The target is ribosomal subunit interface protein from Bacteriovoracaceae, which may be shown here as a single domain of the whole protein.

Target sequence: MNKTYASDMINDATLEIEKFAPKNSQLEIDVKEDPVGHFSTHIRLQTKYRTYFAKKEDMFLYKSFSKAIKAIKVQLEKKRAQHLHRHVSLKSIQT

Starting design, an antibody Fv with heavy chain (H:) and light chain (L:), each numbered sequentially: VH: EVKLEESGGGLVQPGGSMKLSCAASGFTFDNNFYNWVRQSPEKGLEWVAEIRGYGGMNAIYYAESVKERFTILRDDSKSSVYLQMNSLRAEDTGIYYCSRARRRGPRGRYYGLDVWGAGTTVTVSS VL: DIQMTQSPTSLSASVGETVTITCRTSENVGKYLTWYQQKQGKSPQVLVYNANNLFDGVPSRFSGSGSGTQYSLKINSLQPEDFGTYYCQHSGVLTWTFGGGTKLEIK

This is the structural model for those sequences.
């Protein structure tokens, strides 16, 4: 694995996650290559309310990154939708 | 004056805990990358941890030798960086430097660790 | 982790001489190679970044070169203030590694 290319991809992934991560989040990204040449990208995103994890594998480094970023984004969107649904339901009961 | 000033070092027993502080002054703190680097006669300079500031988010990285035992933290309101060290071992003994790297954009230039403090000494001994 | 091998481990030279310190990496690190100088009792200071760019205020007698897995720091016309220890460093994926250092003693 070209270490400079991977370092640049980690920086780019961080900038991408910054676009949707909640304020005051803590991000950790780890990339590993197994003996057969497959890549694994691990993302830990600690927010005020919970910590989100993604681990995605691919034979292409850029795909392991994009899959892991998407998995974090989907998890955040799902929790925001659950919160909105609960809030709307509570408001409807009060009226 | 651009400055990083470490504090909090001292003598600690194996298995103990210690928290180092690094106060920054003379420059804008927010979007820089901050590092802890330690030095011992046996190992020379050894990178320990980095916290990268990206406005409202931080990215954090650790050396494998300290992962799960050390936690790097920052407090932008105090322009400070911290290193919480738990389960300390004799091999953690050394001078701990706080250092800065400027934030880089996509594929941006890397200038190295361009500001260093004077260091604080940690001794892990029974 | 990337292995960083500096040579020589120590070196003595006279004022006015030209010296070269090398850093060999176990993997290609591209331009993400930095040289530091540490004087006795002081913290390290950056000399050269991105393999061959002098940091601001560094005398032009210092130069960096190399690519791939082999890098060099050259000091022309050695001065008394140049003694100390020199370290190479790479920016890796998630970890950064320093070389073991080269101690430069001036006769």

Nothing here was measured in a laboratory: the structures were computed, and each effect was called from how well a structure prediction model rated the interface.

**H:R103S/L:V93L**

This design paired a mutation in CDR-H3 with one in CDR-L3, and it was predicted to bind more weakly than the starting design, which remained the running best. H:R103 had formed a salt bridge with the target's E18, while L:V93 had lain against K3 and I10. The model placed neither replacement with confidence. Serine carries no charge to offer E18, which may have contributed, but the two mutations were not separated.

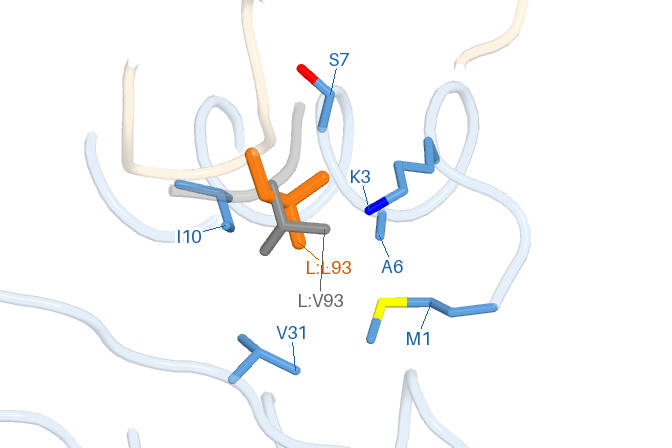
Close-up of L:V93L, with the old side chain in gray, the new one in orange and the target's M1, K3, A6, S7, I10 and V31 in blue. Each close-up shows one of several predicted models, with close polar atoms joined by dashes; the discussion ignores those that don't recur across predictions.

**H:R107S**

With this single mutation in CDR-H3, the modelled interface deteriorated, and the starting design was kept. H:R107 had only grazed the target's D12, and the serine that replaced it had no reliable position in the model. The small original contact does not fully explain the loss. One plausible factor is the removal of a positive charge close to an acidic residue.

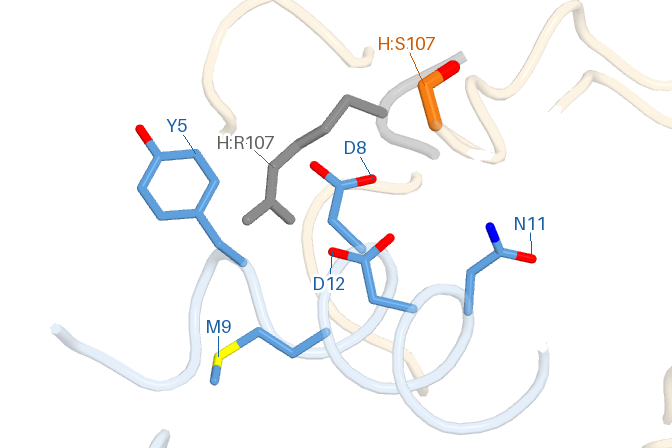
Close-up of H:R107S with the target's Y5, D8, M9, N11 and D12.

**H:Y54A**

The design ranked lower than the running best, so tyrosine stayed at this CDR-H2 position. H:Y54 had hydrogen-bonded to the target's N11 and rested against T14, L15 and E18. Alanine was not confidently placed against any of them. It has neither an aromatic ring nor a hydroxyl group, and the loss of that broad side chain probably weakened the modelled contact.

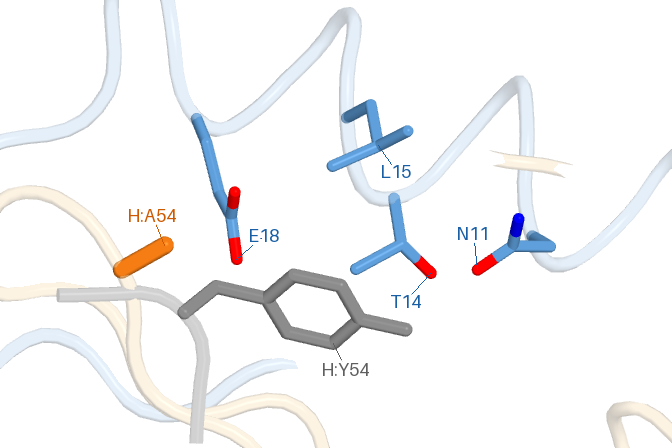
Close-up of H:Y54A with the target's N11, T14, L15 and E18.

**H:G56K**

This CDR-H2 mutation was predicted to boost binding by a large margin, and the design became the running best. H:G56 had met the target only through backbone hydrogen bonding with N24. H:K56 kept that pairing and extended it to S25, while its side chain hydrogen-bonded to the backbone of E18 and A21 and lay along E18 and K23. Nearby, H:N58 gained a hydrogen bond to Q26. There were costs: H:Y54 lost its hydrogen bond to N11 and its contact with E18, and H:R104 lost its salt bridge with D8. The likely advantage is that a long, positively charged side chain could engage the region around acidic E18, where glycine had nothing to offer.

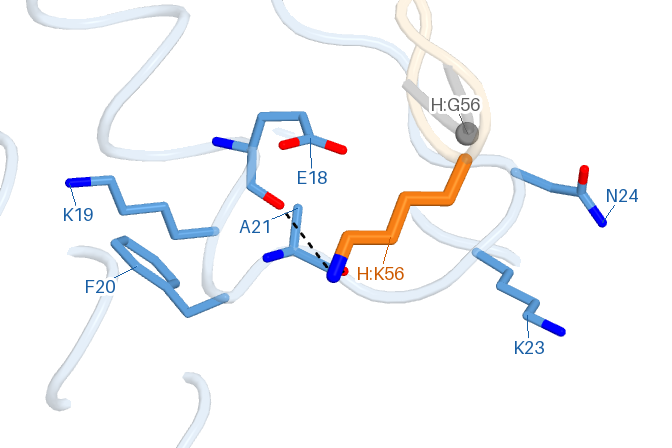
Close-up of H:G56K with the target's E18, K19, F20, A21, K23 and N24.

**H:Y54M**

Returning to position 54, this design was less likely to bind, by the model, than the running best, and the mutation was dropped. In the running best, H:Y54 rested against the target's T14 and L15; methionine kept only the contact with L15. Methionine is hydrophobic and fairly long, yet it did no better than hold part of the surface. Together with the alanine result, this suggests that the aromatic ring itself was useful here.

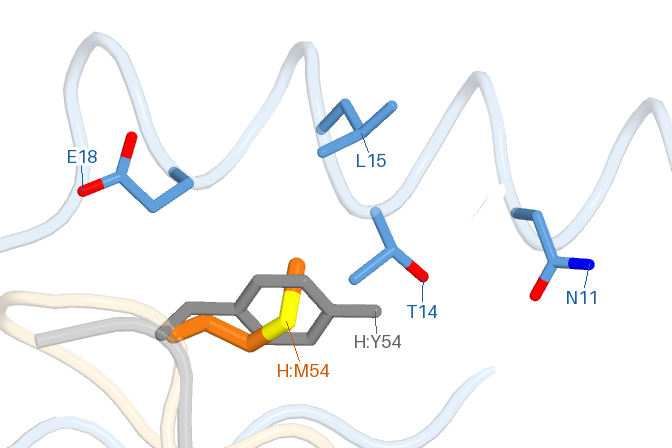
Close-up of H:Y54M with the target's N11, T14, L15 and E18.

**H:A59T/L:E27Q**

Changing CDR-H2 and CDR-L1 together was predicted to diminish binding severely, and neither mutation was carried forward. H:A59 had made slight contact with the target's T14 and L27, and L:E27 had lain against K3. Neither new residue settled into a confident position. Glutamine is close to glutamate in size but lacks its negative charge, which may matter opposite the positive K3. How much the threonine contributed cannot be told from this pair.

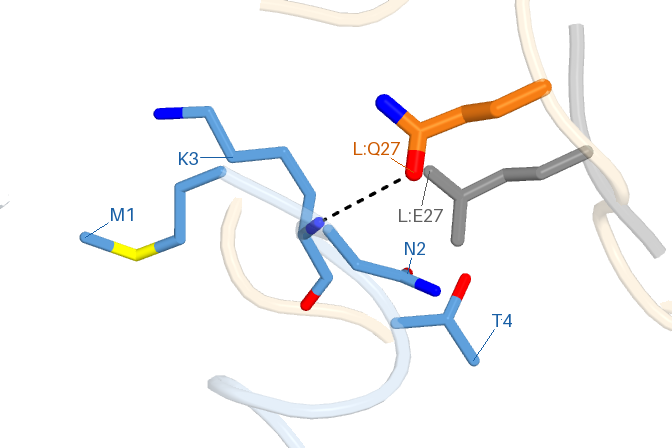
Close-up of L:E27Q with the target's M1, N2, K3 and T4.

**H:M57F**

The modelled interface deteriorated greatly with this CDR-H2 mutation, leaving the running best unchanged. H:M57 had been in contact with the target's T14, E18, S25 and L27, a mixed surface of polar, charged and hydrophobic residues. Phenylalanine could not be placed there with confidence. Its bulky, rigid ring may simply have been too large for the space that methionine had filled.

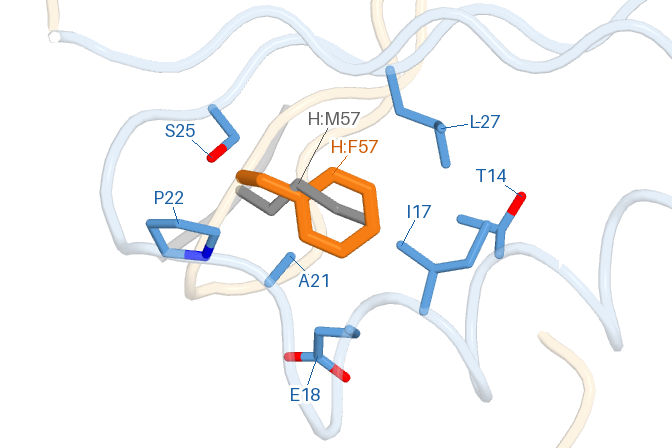
Close-up of H:M57F with the target's T14, I17, E18, A21, P22, S25 and L27.

**H:M57F/L:E27W**

Here the same heavy-chain mutation was joined by one in CDR-L1, and the design ranked far lower than the running best, which still carried H:M57 and L:E27. The contacts at stake were those of H:M57 with the target's T14, E18, S25 and L27, and of L:E27 with K3. Neither aromatic replacement was positioned reliably. Since H:M57F alone had already caused a large predicted loss, the tryptophan evidently did not rescue it, but its own effect remains unknown.

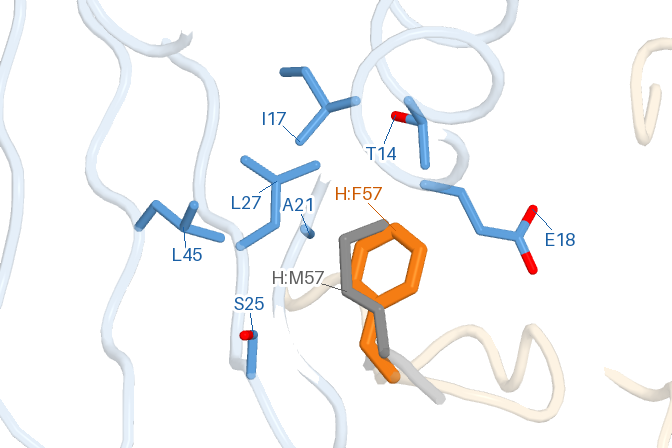
Close-up of H:M57F, in the design that also carried L:E27W, with the target's T14, I17, E18, A21, S25, L27 and L45.

**H:R52P/H:N58G**

These two CDR-H2 mutations together made the design far less likely to bind, by the model, and both were set aside. H:R52 had only brushed the target's N11. H:N58 did much more: its backbone paired with S25 and L27, and it also hydrogen-bonded to Q26 and lay against it. Neither proline nor glycine was confidently placed. Glycine has no side chain with which to replace the contact at Q26, although the proline may have done as much harm.

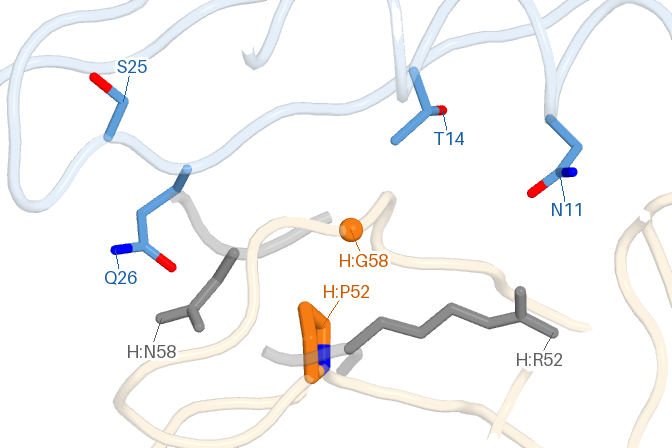
Close-up of H:R52P/H:N58G, laid onto the earlier design's pose, with the target's T14, N11, S25 and Q26.

**L:E27G**

Tested alone, this CDR-L1 mutation was predicted to weaken binding greatly, and glutamate was retained. L:E27 had lain against the target's K3, whereas glycine made no lasting contact. Other residues partly rearranged: H:Y54 hydrogen-bonded to N11, L:Y32 to D8, and the backbone of L:S91 to S7. Those additions did not offset the predicted loss. As with glutamine, the negative charge facing K3 was gone, which is a reasonable explanation for both results.

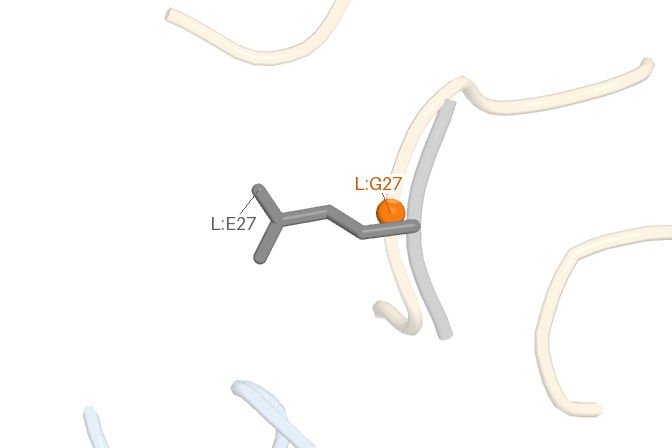
Close-up of L:E27G, with the old binder laid onto the new pose and no target residue near enough to be drawn.

**H:M57V**

This design ranked far higher than the running best and replaced it, carrying H:M57V forward alongside H:G56K. Methionine had touched the target's T14, E18, S25 and L27; valine kept only E18 and L27. Meanwhile, the backbone of H:K56 gained a hydrogen bond to E18. The contacts alone do not account for so large a predicted gain. A smaller hydrophobic side chain may fit this site better, which would also agree with the poor showing of phenylalanine.

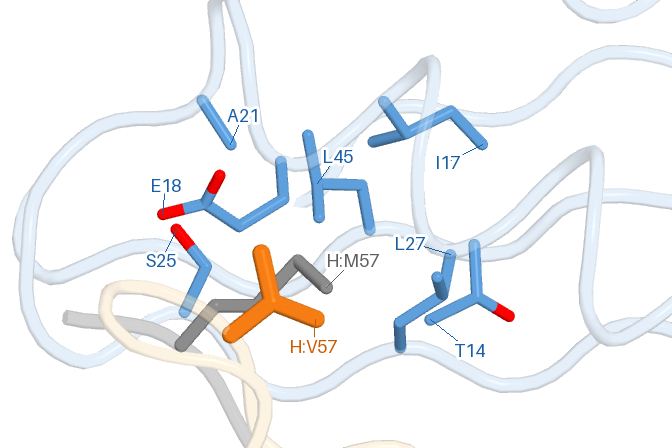
Close-up of H:M57V with the target's T14, I17, E18, A21, S25, L27 and L45.

**H:N58S/H:R107Q**

With one mutation in CDR-H2 and another in CDR-H3, the design was predicted to bind more weakly, and the running best stood. H:S58 preserved the backbone pairing with the target's S25 and L27 but lost the contacts with Q26. H:R107 had by now formed salt bridges with D8 and D12, lain against D8, N11 and D12, and made a backbone hydrogen bond to N11; glutamine held none of these steadily. The salt bridge between H:R109 and D8 also disappeared. Glutamine's lack of charge probably hurt, though the share due to serine is unresolved.

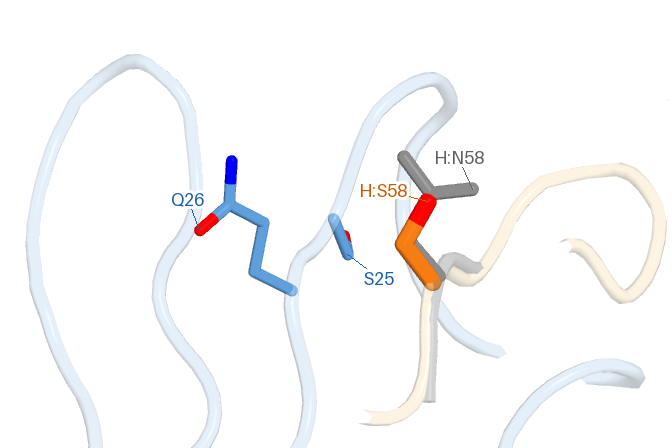
Close-up of H:N58S with the target's S25 and Q26.

**H:R109K**

The modelled interface deteriorated with this CDR-H3 mutation, so arginine was kept. H:R109 had formed a salt bridge with the target's D8; lysine, despite its positive charge, made no stable contact. H:R104 took up a salt bridge with D8 and H:Y54 came to rest against N11, but H:N58 lost its hydrogen bond to Q26, H:I60 its contact with E28, and H:R107 its packing against D8. Positive charge alone was apparently not enough at position 109.

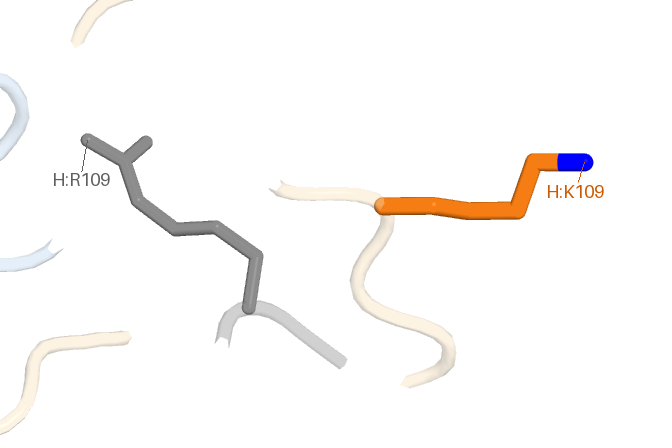
Close-up of H:R109K, with the old binder laid onto the new pose and no target residue near enough to be drawn.

**H:R109S**

At the same position, serine was also predicted to diminish binding, and the running best again kept its arginine. The salt bridge from H:R109 to the target's D8 was lost, and the new residue made no steady contact of its own. Serine is short and uncharged, so it could not have replaced that interaction. Lysine and serine thus shared the same missing link to D8.

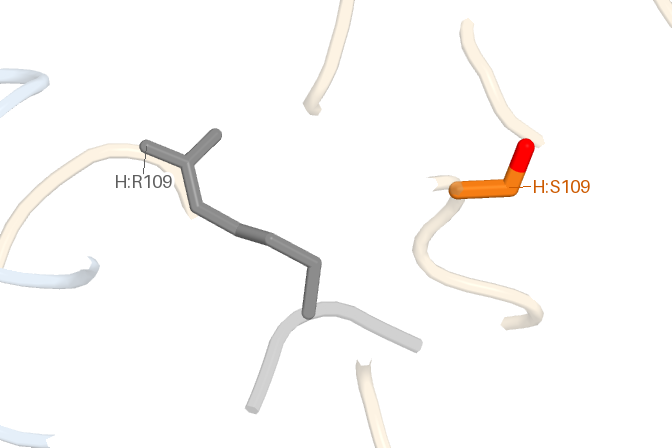
Close-up of H:R109S, with the old binder laid onto the new pose and no target residue near enough to be drawn.

**H:A59L/L:G92M**

This pairing of CDR-H2 and CDR-L3 mutations was more likely to bind, by the model, than the running best, and both were adopted. H:A59 had barely reached the target's T14 and L27, while H:L59 lay firmly against I10, T14 and L27. L:G92 had made no steady contact, and L:M92 only skimmed T4. H:Y62 also gained contact with E28. Leucine's larger hydrophobic side chain is a likely source of the improvement, but L:G92M was never tested separately.

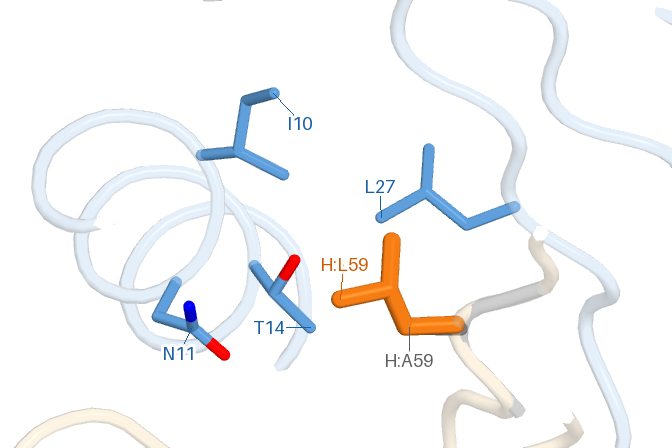
Close-up of H:A59L with the target's I10, N11, T14 and L27.

**The overall best design**

The last design was the best overall. It combined H:G56K, H:M57V, H:A59L and L:G92M, and was predicted to bind far more tightly than the starting design.

Final design: VH: EVKLEESGGGLVQPGGSMKLSCAASGFTFDNNFYNWVRQSPEKGLEWVAEIRGYGKVNLIYYAESVKERFTILRDDSKSSVYLQMNSLRAEDTGIYYCSRARRRGPRGRYYGLDVWGAGTTVTVSS VL: DIQMTQSPTSLSASVGETVTITCRTSENVGKYLTWYQQKQGKSPQVLVYNANNLFDGVPSRFSGSGSGTQYSLKINSLQPEDFGTYYCQHSMVLTWTFGGGTKLEIK

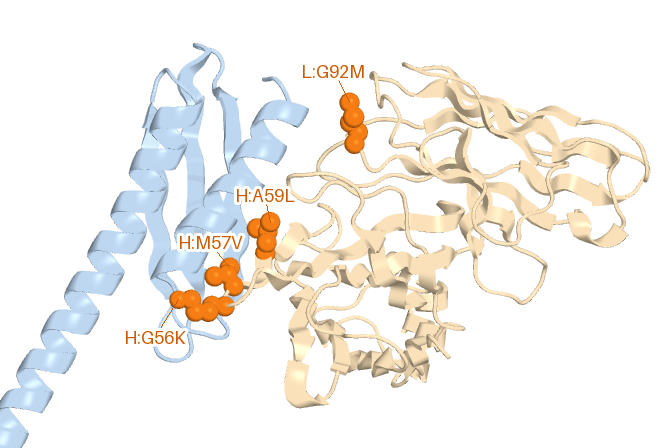
The whole final complex, with the target in pale blue, the binder in pale orange and the side chains that differ from the start as orange spheres.

**What this target favors in a binder**

The predictions favor a CDR-H2 that lies along the target's E18 to L27 and reaches back to I10, N11, T14 and L15. Position H:56 favored a long, positively charged lysine near E18 and A21. Next to it, H:57 favored compact, hydrophobic valine over methionine, and bulky phenylalanine is best avoided. At H:54, an aromatic tyrosine outperformed both alanine and methionine. A larger hydrophobic residue at H:59 looks promising against I10 and L27, while threonine there fared badly only in company with another mutation. Asparagine at H:58 is worth keeping for Q26, with the same caution, since both of its replacements were tested in pairs.

In CDR-H3, the predictions favor arginine at H:107 and H:109, facing the acidic D8 and D12. Uncharged serine was worse at both positions, and lysine could not stand in at H:109. On the light chain, a negative charge at L:27 suits the target's K3, with which glutamate formed a salt bridge in the final model; removing that charge is best avoided. The value of methionine at L:92 remains open.